User: The target is the U-box domain of Arabidopsis thaliana U-box domain-containing protein 28: TVPCFFKCPISLDVMKSPVSLSTGVTYDRVSIQRWLDDGNNTCPATMQILQNKEFVPNLTLHRLIDHWSDSINRR

The starting nanobody, numbered sequentially, is: QVQLVESGGGLVQPGGSLRLSCAASGFTISNDAMTWVRQAPGKGPEWIATIYPGGTPMYDDSTKGRFTISRDNAKNTLYLQMTSLKPEDTALYYCAKLKYYFGGGYGVEIEYRGPGTQVTVSS

Backbone model:
């Protein structure tokens, strides 16, 4: 089973490039970029209005997802 | 108590249209993120679209432009309007209520789902 914390709140798939908004919510980069590019100015999961559209990589989560993925794929 | 029941599926020719309905009871659908997911035989589940509490929809790229998610709050019913259907759209389609963990939208899972309605696109 895929841990719920590894799933993008938009795509419901395992995140390939987790990035965090200023709200603290982490999304897959592709999904949140498209949300913002479509003209939305809110955090989808919280519906809070964003002060800016910047997001930063969540490197710790990325490493956890990679580790988990390696553990289920190698054996 | 909480129940989601899909309808509107069936057999349709390529290029055709269908409107799926998802009747909800036991909760108010406008208060939650509601989503459509499909699963084809032998494949994993595939996200299609979500409508958020504020009414904003979001779509997967593969169906964007052909499928429209909407809801009727008075009927507590979620809809998926499908057009320009293709054989690859053949799947069991189900609606679902999402649950987010730890306030602020960290972590997500399907809290409740319906049994689904079959859509078959065949020439």
């Amino acid at each position: 089973t895929v841990p719920c914390f590894f799933k993008c709140p938009i795509s419901l798939d395992v995140m390939k490039s987790p990035v965090s908004l200023s709200t603290g919510v982490t999304y897959d980069r592709v999904s949140i970029q498209r949300w913002l590019d479509d003209g939305n100015n809110t955090c989808p999961a919280t519906m809070q209005i964003l002060q800016n559209k910047e997001f930063v990589p969540n490197l710790t989560l990325h490493r956890l997802i990679d580790h988990w993925s390696d553990s289920i794929n190698r054996r | 108590q909480v129940q989601l029941v899909e309808s509107g599926g069936g057999l349709v020719q390529p290029g055709g249209s269908l409107r799926l309905s998802c009747a909800a009871s036991g909760f108010t659908i406008s208060n939650d993120a509601m989503t459509w997911v499909r699963q084809a035989p032998g494949k994993g589940p595939e996200w299609i679209a979500t409508i958020y509490p504020g009414g904003t929809p979001m779509y997967d790229d593969s169906t964007k432009g052909r499928f429209t998610i909407s809801r009727d709050n008075a009927k507590n019913t979620l809809y998926l309007q499908m057009t320009s259907l293709k054989p690859e759209d053949t799947a069991l389609y189900y609606c679902a209520k999402l649950k987010y963990y730890f306030g602020g939208g960290y972590g997500v899972e399907i809290e409740y789902r319906g049994p689904g309605t079959q859509v078959t696109v065949s020439s």

Advisor: Every structure and binding outcome here is predicted, and none is measured.

User: Consider leucine in place of Met58, which rests against target Ile10, Arg34 and Trp35, and lysine in place of Gly105, which grazes target Val25. Does this raise, lower or preserve binding?

Advisor: It lowers predicted binding. The mutant cannot be placed reliably, so no contacts explain why.

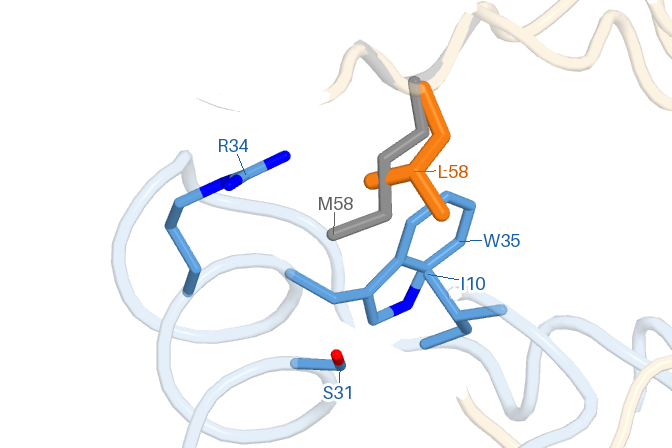
Leucine in place of Met58, overlaid on the parent's pose near target Ile10, Arg34 and Trp35 (old side chain gray, new orange, target blue). These views use one predicted model apiece and draw its polar contacts as dashes; the text follows the consensus of the predictions, so the two can differ.

User: Do alanine in place of Tyr52, tryptophan in place of Phe102 and valine in place of Glu109 cost us anything? Tyr52 contacts target Trp35 and Pro44, Phe102 has no lasting partner, and Glu109 brushes target Cys4.

Advisor: Yes, predicted binding falls. The arrangement is uncertain, though losing Tyr52's ring may contribute.

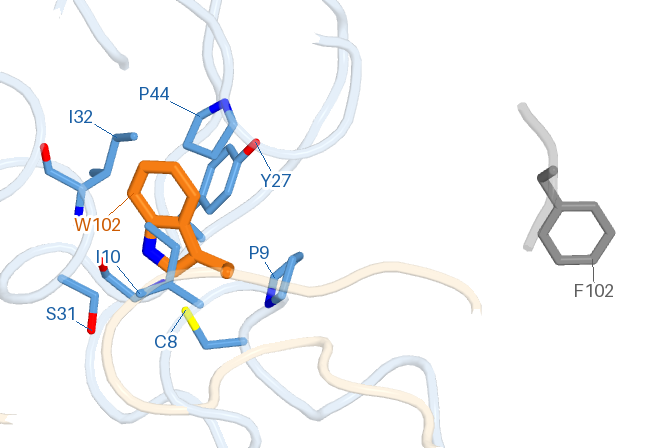
Tryptophan in place of Phe102, overlaid on the parent's pose, with target Pro9, Ile10 and Tyr27.

User: How would you describe the impact of isoleucine in place of Tyr52, glutamate in place of Tyr101 and tryptophan in place of Val108? Tyr101 touches target Cys4; Val108 hydrogen-bonds to it, backbone to backbone, and contacts target Lys7, Pro9 and Leu12.

Advisor: Negative, most likely. No dependable complex emerges; tryptophan may be too bulky for valine's niche.

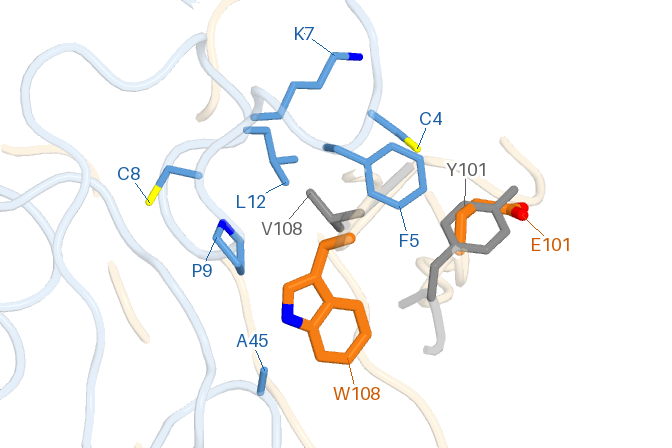
Tryptophan in place of Val108 and glutamate in place of Tyr101, overlaid on the parent's pose, with target Cys4, Pro9 and Leu12.

User: Consider asparagine in place of Tyr52 and arginine in place of Gly104, which lacks a consistent contact. Does binding rise, fall or hold?

Advisor: It is predicted to fall. Placement is unclear, but small, polar asparagine probably covers target Trp35 and Pro44 poorly.

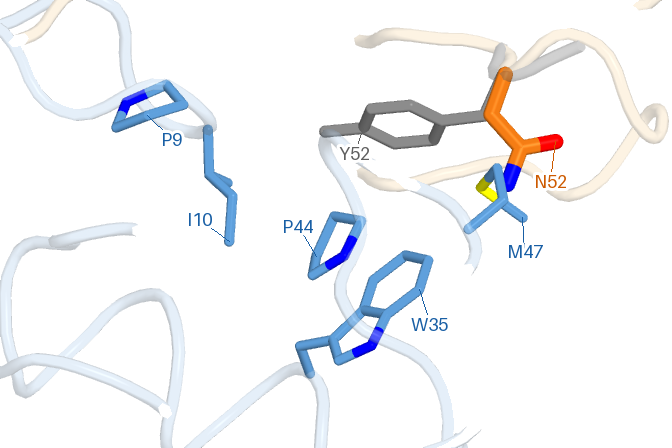
Asparagine in place of Tyr52, overlaid on the parent's pose, with target Trp35 and Pro44.

User: Is there a cost to glutamine in place of Met58 with histidine in place of Gly107, which skims target Cys4 and Phe5?

Advisor: Yes, modelled binding weakens, with no trustworthy geometry. Added polarity at 58 or crowding at 107 could be responsible.

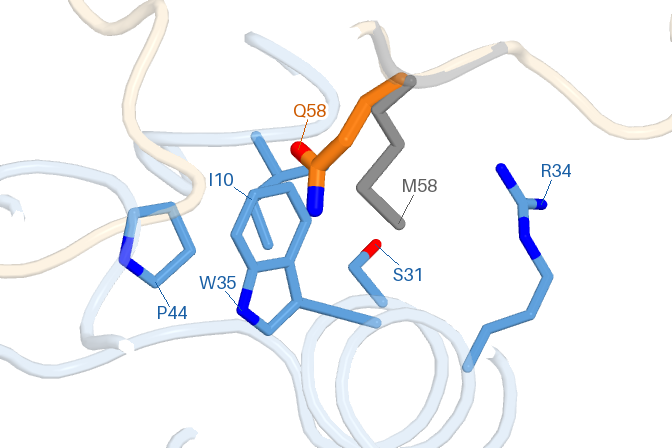
Glutamine in place of Met58, overlaid on the parent's pose, with target Ile10, Arg34 and Trp35.

User: What is the impact of phenylalanine in place of Tyr52 and serine in place of Val108?

Advisor: Negative, the predictions suggest. The contacts are unresolved, but serine would offer less nonpolar surface to target Pro9 and Leu12.

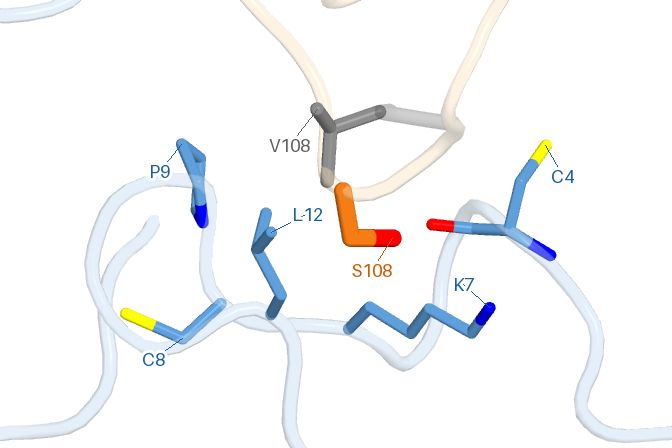
Serine in place of Val108, overlaid on the parent's pose, with target Lys7, Pro9 and Leu12.

User: Consider phenylalanine in place of Tyr52 with asparagine in place of Gly107. Which way does binding go?

Advisor: Down, as computed, with no settled placement. Both Phe52 mutants carry another substitution, so neither isolates the missing hydroxyl. The starting design remains the parent.

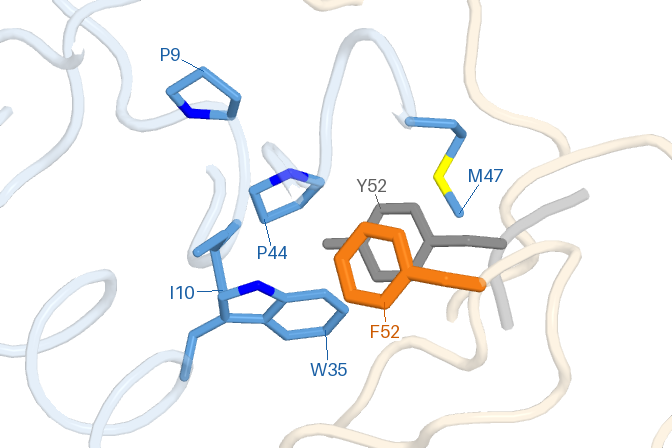
Phenylalanine in place of Tyr52, with target Trp35, Pro44 and Met47.

User: Do leucine in place of Tyr59 and glycine in place of Tyr106 cost anything? Tyr59's backbone hydrogen-bonds to target Arg34, and Tyr106 lies against target Phe5.

Advisor: No, predicted binding improves, and this becomes the parent. Leu59 keeps the backbone bond, while Gly106 lightly contacts target Phe5, Lys7, Met15, Thr26 and Leu61. Glycine may let the CDR3 loop settle closer, though either substitution could be helping.

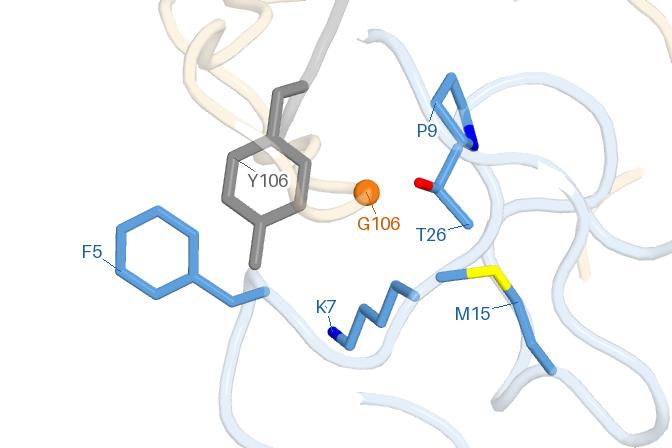
Glycine in place of Tyr106, with the earlier binder overlaid on the new pose near target Phe5, Lys7 and Thr26.

User: How would you describe asparagine in place of Thr56 with leucine in place of Met58? Thr56 now hydrogen-bonds to target Asn40, and Met58 still meets target Ile10, Arg34 and Trp35.

Advisor: Negative, by prediction. Asn56 only brushes target Trp35 and Asn40, while Leu58 keeps Ile10 and Trp35 but loses Arg34. The lost hydrogen bonding and packing may explain the drop in this parent.

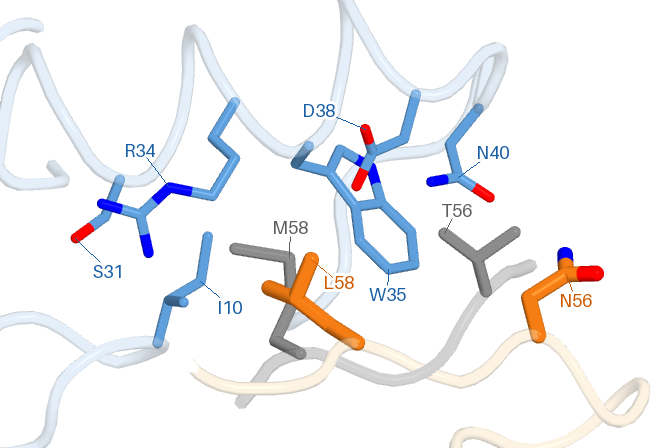
Asparagine in place of Thr56 and leucine in place of Met58, with target Arg34, Trp35 and Asn40.

User: Consider tryptophan in place of Tyr52, now against target Trp35, Pro44 and Met47, and asparagine in place of Phe102, now against target Val25, Ala45 and Thr46. Is binding raised, lowered or preserved?

Advisor: Raised, in the model, and both substitutions carry forward. Trp52 keeps tyrosine's partners, reaches target Ile10 and hydrogen-bonds to the backbone of target Pro44. Asn102 merely grazes target Thr46. The larger ring and its NH donor plausibly drive the gain, though they are not tested alone.

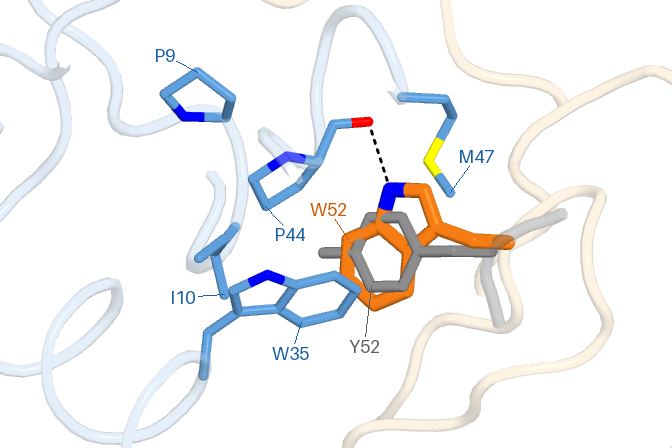
Tryptophan in place of Tyr52, with target Ile10, Trp35, Pro44 and Met47.

User: Do we lose anything with tyrosine in place of both Met58 and Leu59, which contact target Arg34, and serine in place of Gly106, now backbone-bonded to target Phe5?

Advisor: Yes, predicted binding drops sharply. Without a reliable structure, crowding at 58 and reduced flexibility at 106 are only guesses.

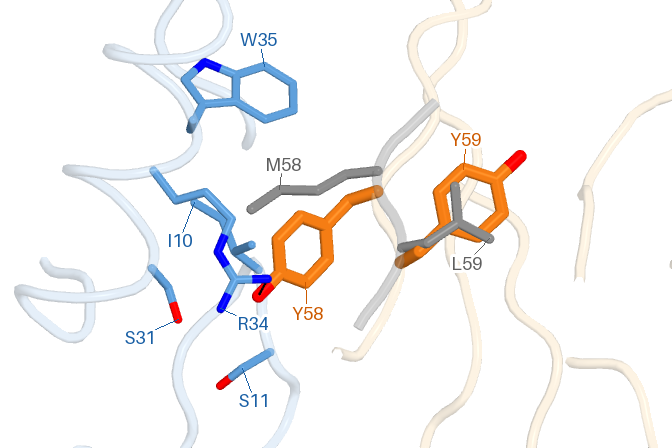
Tyrosine in place of Met58 and Leu59, with target Ile10, Arg34 and Trp35.

User: What is the impact of phenylalanine in place of Leu59 and serine in place of Gly103, which skims target Phe5?

Advisor: Negative, most likely. Phe59 keeps the backbone bond to target Arg34, Ser103 still skims Phe5, and binder Glu109 gains contact with target Cys4. The contacts do not explain the loss.

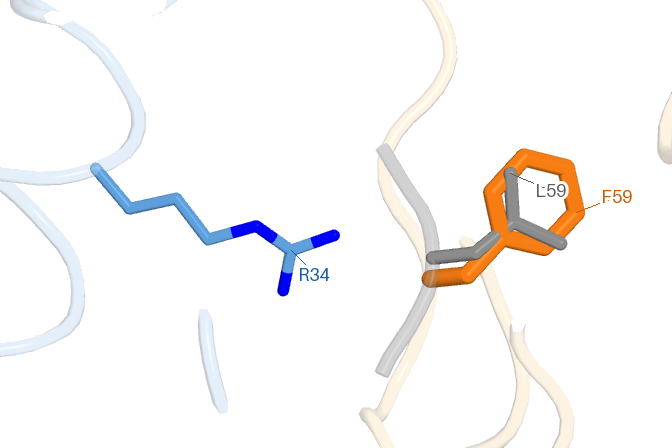
Phenylalanine in place of Leu59, with target Arg34.

User: Consider asparagine in place of Thr56, threonine in place of Pro57 and leucine in place of Met58. Thr56 now leans on target Trp35, Pro57 has no regular partner, and Met58's contacts are unchanged. Does binding rise, fall or hold?

Advisor: It is predicted to rise, making this the parent. Asn56 sits against target Trp35 and Asn40, hydrogen-bonding to the latter. Thr57 makes no lasting contact, and Leu58 retains only target Arg34. The same substitutions at 56 and 58 fare worse in the earlier parent, so removing proline may help CDR2 accommodate them. However, Trp52 and Asn102 are also present now.

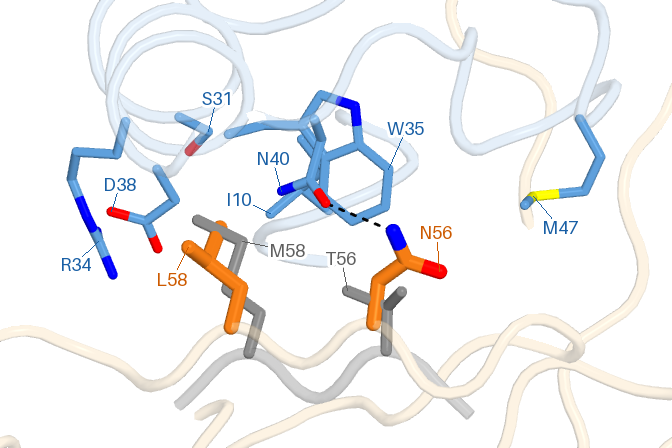
Asparagine in place of Thr56 and leucine in place of Met58, with target Arg34, Trp35 and Asn40.

User: Is there a cost to phenylalanine in place of Leu58, glycine in place of Leu98 and tyrosine in place of Gly106? Leu98 rests against target Leu12.

Advisor: Yes, a large predicted one. The complex is poorly defined; removing leucine's nonpolar contact at 98 or adding bulk at 58 and 106 could be the cause.

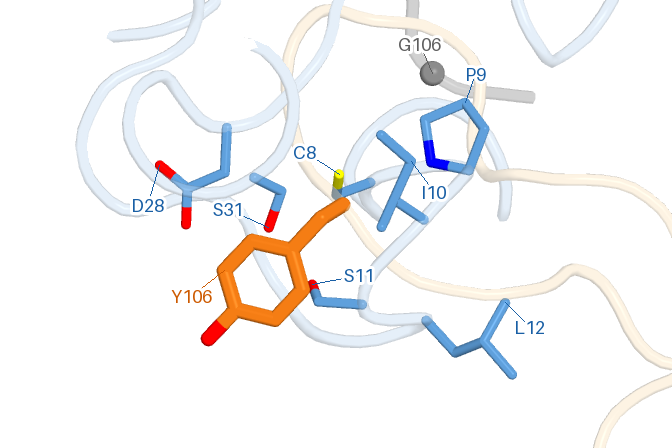
Tyrosine in place of Gly106, overlaid on the parent's pose, with target Pro9, Ile10 and Leu12.

User: How would you describe tyrosine in place of Trp52 with aspartate in place of Gly107, now backbone-bonded to target Cys4?

Advisor: Strongly negative, as computed, with placement uncertain. Tyrosine presumably gives up tryptophan's extra contacts, and aspartate may disrupt the close backbone pairing.

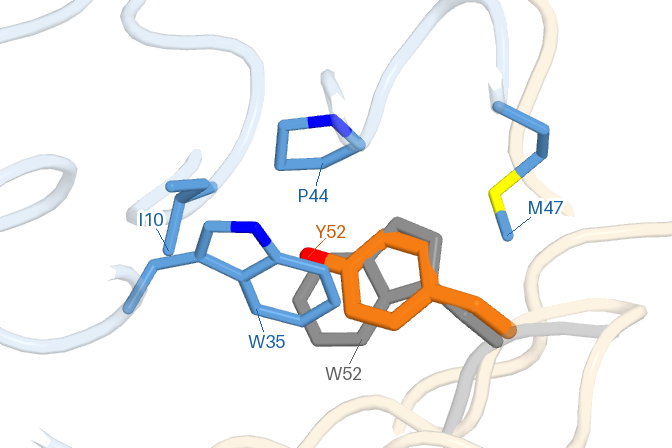
Tyrosine in place of Trp52, with target Ile10, Trp35 and Pro44.

User: Consider glutamate in place of Leu58 and glutamine in place of Leu59, both touching target Arg34. Does that raise, lower or preserve binding?

Advisor: It greatly lowers predicted binding, leaving no credible arrangement. Glutamate could in principle pair with arginine, but this stretch may need nonpolar surface more.

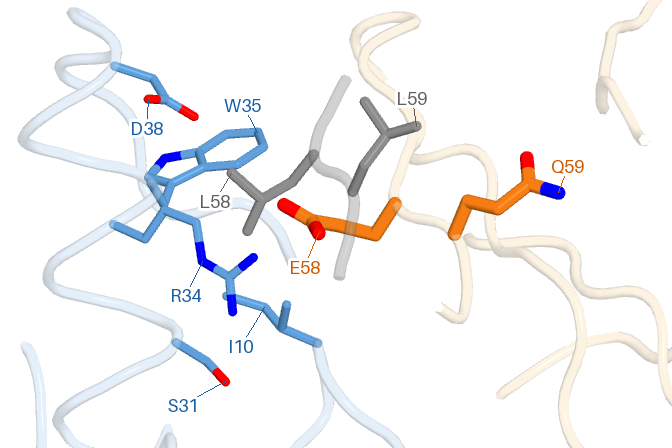
Glutamate in place of Leu58 and glutamine in place of Leu59, with target Ile10, Arg34 and Trp35.

User: Which design is best overall?

Advisor: The one with Trp52, Asn56, Thr57, Leu58, Leu59, Asn102 and Gly106. It has a confidently modelled interface and is predicted to bind far better than the start: QVQLVESGGGLVQPGGSLRLSCAASGFTISNDAMTWVRQAPGKGPEWIATIWPGGNTLLDDSTKGRFTISRDNAKNTLYLQMTSLKPEDTALYYCAKLKYYNGGGGGVEIEYRGPGTQVTVSS

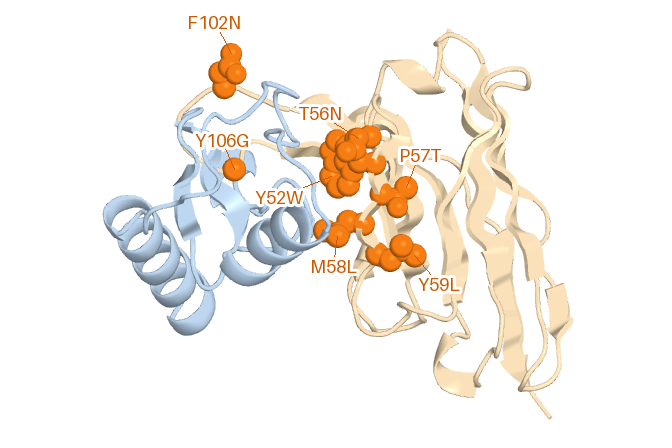
The final complex, with the target pale blue, the binder pale orange and side chains that differ from the start as orange spheres.

User: What does this target want from a binder?

Advisor: The predictions favor tryptophan at 52, covering target Ile10, Trp35, Pro44 and Met47 and donating a hydrogen bond. Nearby, they favor a small polar residue at 56 for target Asn40, and an aliphatic side chain at 58. Target Arg34 meets that side chain, the backbone at 59 and, through a salt bridge, binder Asp61.

Binder Trp47, Leu98, Tyr100 and Val108 supply nonpolar surface for the target loop spanning Lys7 to Leu12, while Tyr101 covers target Cys4 and Phe5. Glycines 104 to 107 hydrogen-bond through their backbones to target Thr26, Phe5 and Cys4.

The predictions disfavor mutants with side chains added to that glycine run, smaller residues at 52, aromatic or polar residues at 58, or replacements for Leu98 or Val108. Every mutant combines substitutions, so each single-position preference remains an inference.